The target is an RNA-binding protein from Rhodospirillum rubrum.

Target sequence: MCMAKVVLTKADGGRVEIGDVLEVRAEGGAVRVTTLFDEEHAFPGLAIGRVDLRSGVISLIEEQNR

Starting nanobody, numbered sequentially along the chain: QVQLVESGGALVQPGGSLRLSCAASGFTISGSRVRWYRQAPGKEREWVAGMNLILGRASYEDSVKGRFTISRDDARNTVYLQMNSLKPEDTAVYYCNVHTDRNYWGQGTQVTVSS

In silico complex, binder last:
Amino acid sequence: MCMAKVVLTKADGGRVEIGDVLEVRAEGGAVRVTTLFDEEHAFPGLAIGRVDLRSGVISLIEEQNR
Amino acid sequence: QVQLVESGGALVQPGGSLRLSCAASGFTISGSRVRWYRQAPGKEREWVAGMNLILGRASYEDSVKGRFTISRDDARNTVYLQMNSLKPEDTAVYYCNVHTDRNYWGQGTQVTVSS
């Protein structure tokens, strides 16, 4: 459980994974992810769906596109 | 210079087709959420269709489902709205919204469906 990761599944079944996650923020209709290496990732229209504390996995899900 | 430009609006007969374009410059569209809205005279702007380009999933307002299709061309930094089986009720100014780190709006493109 040293470092969290963020995951999401595309419509085609492809998986996106971001490792070494330090912070996940849900704000302004987007999820923002900050990594150990000061990388910032923005995911407009997504929300935090599940946080699995045993595995350290944070799953993102799609919000309504309205 | 950051810009979002809709195009492709025209006058067409009922039953006709149009393809609207939403082209971005000064920022990359592929990691965004794109939505199409429309506003008829004297009415409030209404949501028509949306696509989260990260996930590749589109959704549509019930009255346009099966007639309108969102598509994308990442190489051209552009999203399209293909509109088929057009009806007089589809007459409106169509707006593209692109949500990245902020929200961008275009100026709109006029679609008129009339005999």

All structures and effects described here come from comparing computed predictions, not from measurement.

Thr100Ser, placed in the starting nanobody, appears favorable to predicted binding, and this variant becomes the reference. Both side chains at this CDR3 position only graze target Pro44, so the contacts do not explain the gain.

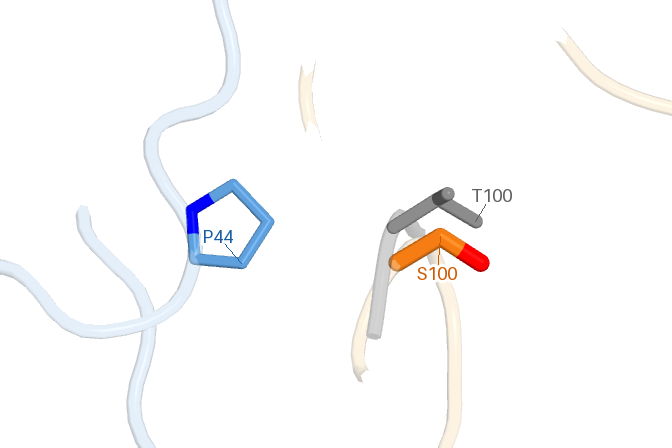
Thr100Ser beside target Pro44, with the old side chain in gray, the new one in orange and target residues in blue. Each close-up shows one of several predicted models, with close polar atoms joined by dashes; the text goes by what most predictions agree on, which may be fewer bonds.

Following Arg33Leu/Leu55Val, predicted affinity increases greatly, and both substitutions carry forward. In CDR1, Leu33 keeps the arginine's contact with target Asn65 but not with Gly45. In CDR2, Val55 trades packing on target Leu46 for Lys10, retaining the Glu62 contact and a backbone-to-backbone hydrogen bond with Ala11. Binder Ile54 also reaches target Leu8. The shorter valine may seat the loop more snugly, although neither substitution can be credited alone.

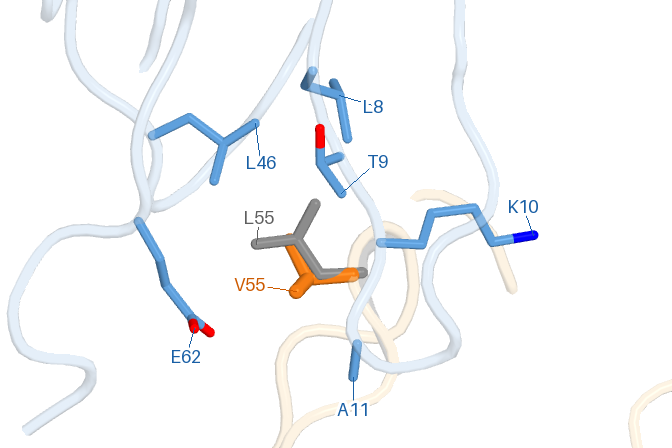
Leu55Val among target Leu8, Lys10, Ala11, Leu46 and Glu62.

Gly31Asn/Leu33Ile is predicted to yield a much looser binder. Position 31 remains at the fringe of the interface, while Ile33 rests on target Pro44 instead of Asn65. Binder Ile54 gains contact with Pro44, but binder His99 stops packing on Gly29 and Pro44, suggesting that the altered CDR1 disturbs CDR3.

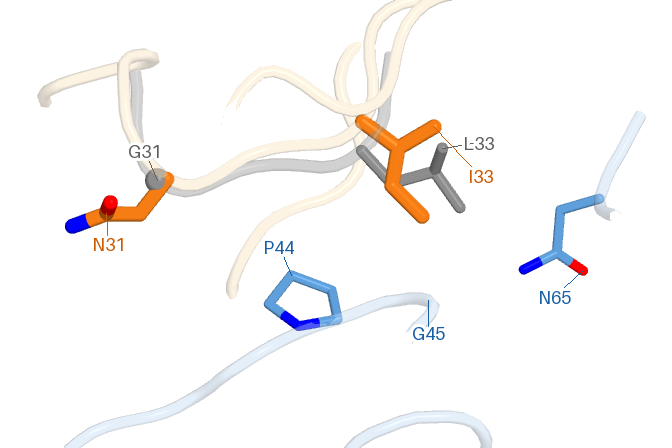
Gly31Asn/Leu33Ile near target Pro44, Gly45 and Asn65.

Given Ser32Asn/Val55Met, modelled binding drops sharply. CDR1 position 32 only brushes target Pro44 in either form. Met55 keeps the Ala11 hydrogen bond and Glu62 contact but shifts from target Lys10 to Leu46, like the earlier leucine. A longer side chain may suit this site less well, though Asn32 could also contribute.

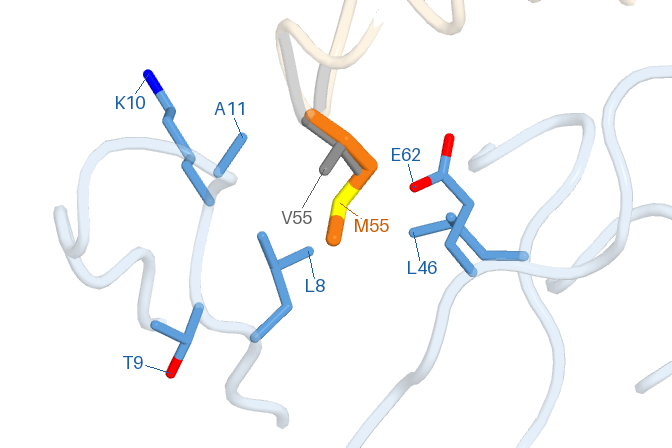
Val55Met among target Lys10, Ala11, Leu46 and Glu62.

The predicted affinity of Val55Thr/Ser100Val comes out far behind the reference. Thr55 adds a hydrogen bond to target Glu62 but loses the packing on Lys10, while Val100 stays marginal to Pro44. Threonine is close to valine in shape, so the site may prefer a nonpolar group, but the two substitutions are not separated.

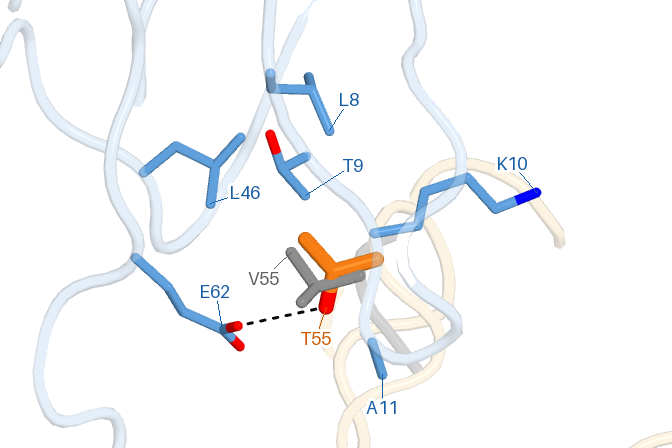
Val55Thr beside target Lys10, Ala11 and Glu62.

Asn52Gln/Asp101Pro is a better predicted binder than the reference and replaces it. Gln52 in CDR2 preserves the hydrogen bond to the backbone of target Pro44. In CDR3, Pro101 packs against target Ala42, whereas the aspartate only skimmed Arg32. Binder His99 gains a hydrogen bond to the Gly28 backbone, and binder Arg35 loses its packing on Asn65. Proline may steady the loop, but the gain belongs to the pair.

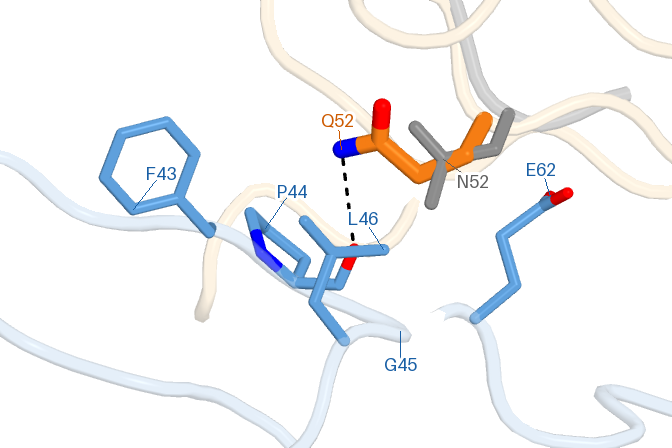
Asn52Gln near target Phe43, Pro44 and Gly45.

Ser32Arg/Arg57Met appears highly unfavorable to predicted binding, and the model cannot place the binder reliably. In the reference, Ser32 is peripheral, while Arg57 in CDR2 lies against target Ala11 and forms a salt bridge with Glu62. Methionine cannot supply that charge pairing, a plausible cause, although the bulky Arg32 may also interfere.

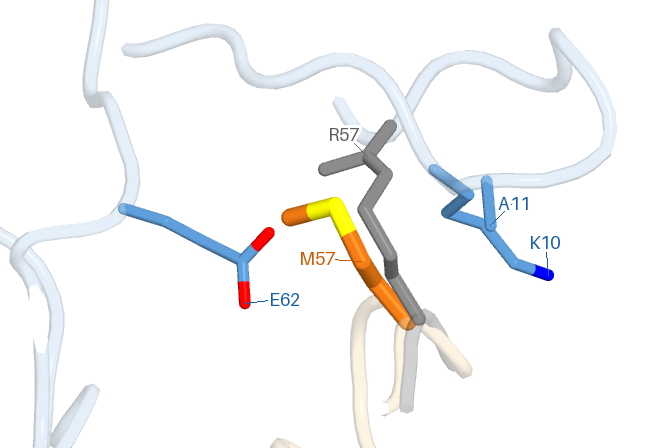
Arg57Met, laid onto the reference pose, near target Lys10, Ala11 and Glu62.

Following His99Phe, predicted affinity is roughly maintained, and the reference is kept. The phenyl ring packs on target Gly29 and Pro44 as histidine does, but cannot hydrogen-bond to Gly28. Binder Val55 gains contact with target Leu46 and binder Pro101 with Ala30 and Pro44, while Arg35 loses its packing on target Arg66. Ring packing seems to matter more here than the hydrogen bond.

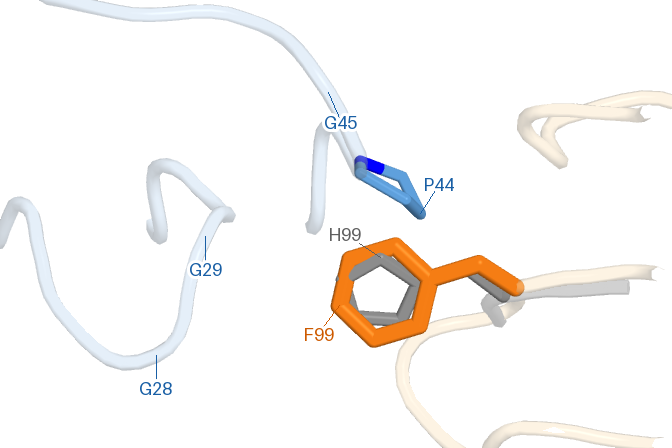
His99Phe against target Gly28, Gly29 and Pro44.

Ser32Asn/Val55His is expected to yield a far weaker binder, with no dependable docked structure. The polar ring replaces a valine that fits against target Lys10 and Glu62 and may be hard to accommodate. Asn32 also accompanied Met55, however, so its share of either loss is unresolved.

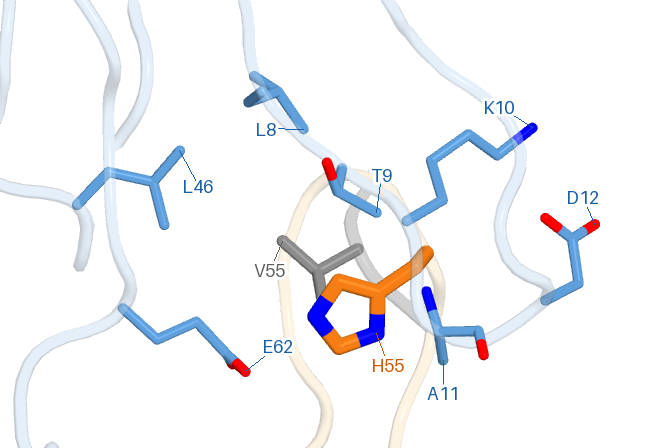
Val55His, laid onto the reference pose, near target Lys10, Ala11, Leu46 and Glu62.

With His99Gly, computed binding drops. Glycine makes no stable target contact, giving up both the Gly28 hydrogen bond and the packing on Gly29 and Pro44. Binder Pro101 also loses target Ala42, and framework Tyr37 stops packing on target Arg66. Together with the tolerated phenylalanine, this suggests that position 99 needs a side chain able to cover this patch.

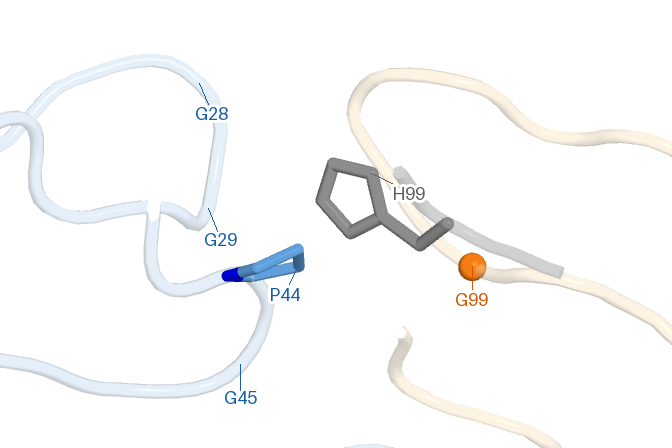
His99Gly beside target Gly28, Gly29 and Pro44.

The modelled affinity of Gly31Ile/Ser100Arg falls well short of the reference. Neither larger side chain makes more than glancing contact near target Pro44. Binder Ile54 picks up target Val16, but the Tyr37–Arg66 and Val55–Lys10 packing and the His99–Gly28 hydrogen bond disappear. These scattered losses suggest that the binder shifts on the target.

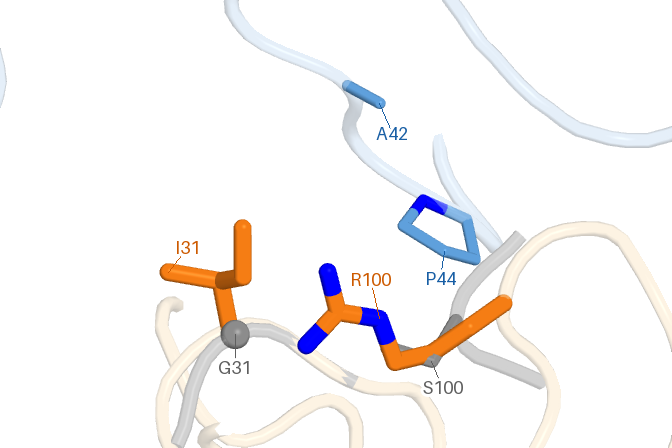
Gly31Ile/Ser100Arg near target Ala42 and Pro44.

Val55Phe is a much worse predicted binder than the reference. The ring touches target Leu8 and Leu46 as well as Lys10 and Glu62, yet the backbone hydrogen bond with Ala11 is lost. So is the packing of binder Arg57 on Ala11 and of Tyr37 on Arg66. This single substitution suggests that bulk pushes CDR2 out of position, at a cost the added packing does not repay.

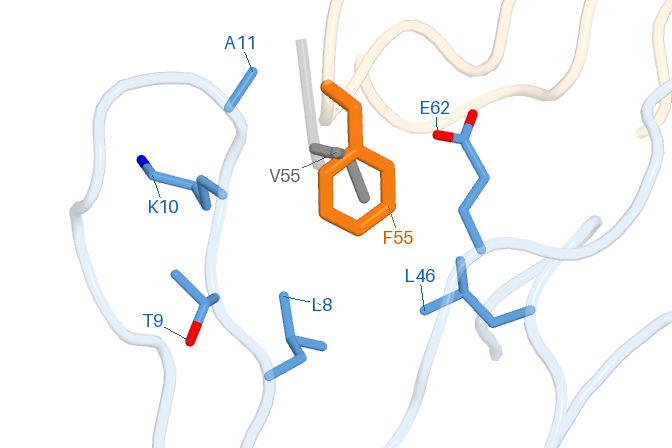
Val55Phe among target Leu8, Lys10, Ala11, Leu46 and Glu62.

Ser100Phe/Pro101Leu seems largely inconsequential for predicted binding and is not retained. Phe100 hardly meets target Pro44, Leu101 gives up Ala42 for a faint contact with target Arg32, and binder His99 loses its hydrogen bond to Gly28. Unless the substitutions offset each other, neither the proline nor a small residue at 100 is essential.

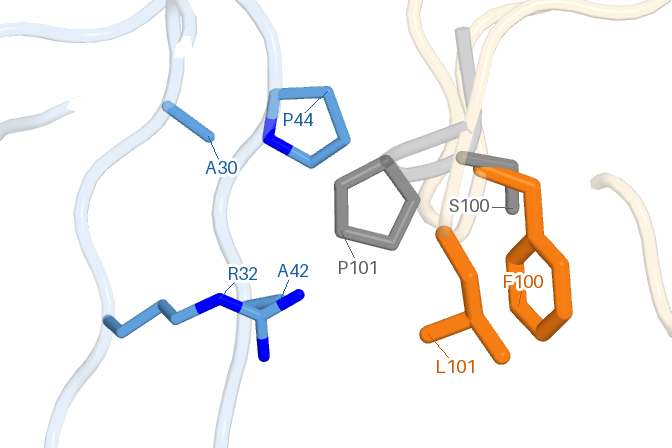
Ser100Phe/Pro101Leu near target Ala30, Arg32, Ala42 and Pro44.

After Arg57Tyr, predicted affinity decreases steeply. Tyrosine still lies against target Ala11 but forms no salt bridge with Glu62. Binder Val55 moves from Lys10 to Leu46, and Tyr37 loses its packing on Arg66. With only one residue changed, this supports the inference that the charge pair anchors CDR2.

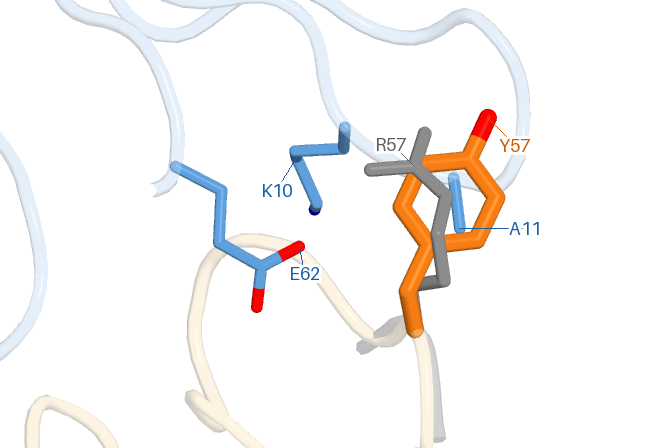
Arg57Tyr beside target Lys10, Ala11 and Glu62.

Gly31Pro/Val55Tyr is predicted to yield a much looser binder, whose position on the target is uncertain. Tyrosine may crowd the valine's site by target Lys10 and Glu62, as phenylalanine appears to, while proline may restrict the CDR1 backbone. Their effects cannot be separated.

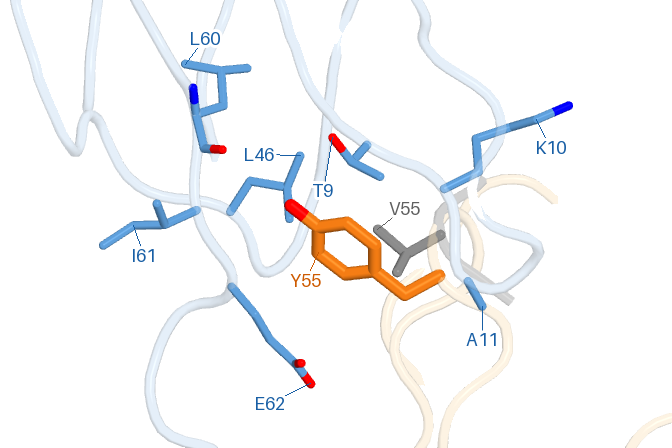
Val55Tyr near target Lys10, Ala11, Leu46 and Glu62.

Given Leu33Arg/Arg35Pro, expected binding drops heavily, and no trustworthy complex emerges. In the reference, Leu33 packs on target Pro44 and Asn65, while Arg35 packs on target Arg66 and hydrogen-bonds to its backbone. Proline cannot donate that bond and may distort the binder's strand. Position 33 also reverts to its starting residue, so either change may contribute.

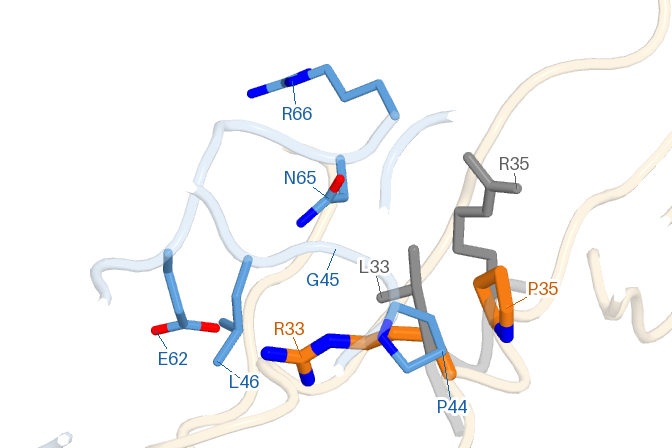
Leu33Arg/Arg35Pro, laid onto the reference pose, near target Pro44, Asn65 and Arg66.

The best design carries Arg33Leu/Asn52Gln/Leu55Val/Thr100Ser/Asp101Pro. It is predicted, with a confidently modelled interface, to bind far better than the starting nanobody.

Final sequence: QVQLVESGGALVQPGGSLRLSCAASGFTISGSLVRWYRQAPGKEREWVAGMQLIVGRASYEDSVKGRFTISRDDARNTVYLQMNSLKPEDTAVYYCNVHSPRNYWGQGTQVTVSS

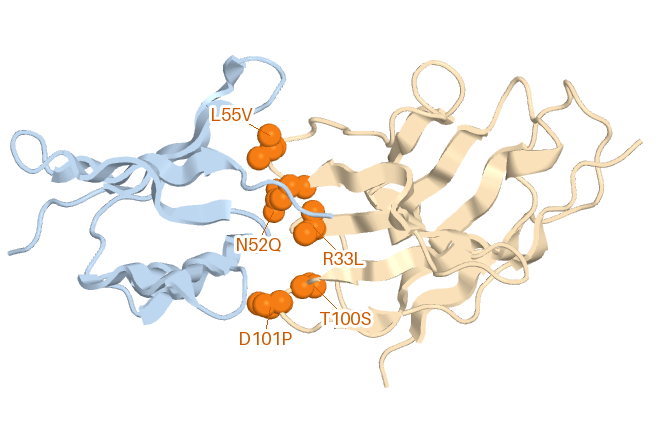
The final complex, with the target in pale blue, the binder in pale orange and side chains that differ from the start as orange spheres.

The predictions favor a binder that holds three parts of this target. At Lys10, Ala11 and Glu62, they favor a compact nonpolar residue at binder position 55 that preserves the backbone hydrogen bond, and a positive charge at 57. Around Gly29 and Pro44, they favor a ring at 99, either histidine or phenylalanine. The best design adds packing from Leu33, Ile54 and Pro101 and a hydrogen bond from Gln52 along the target's Ala42–Pro44 strand, though none is tested alone. At the target's C-terminal Arg66, it retains binder Arg35, Tyr37 and Trp47.

The clearest things to avoid are aromatic bulk at 55, loss of the salt bridge at 57 and removal of the side chain at 99. Polar residues or methionine at 55, replacements of Gly31 or Ser32, and proline at 35 also accompany large predicted losses, but only in paired substitutions.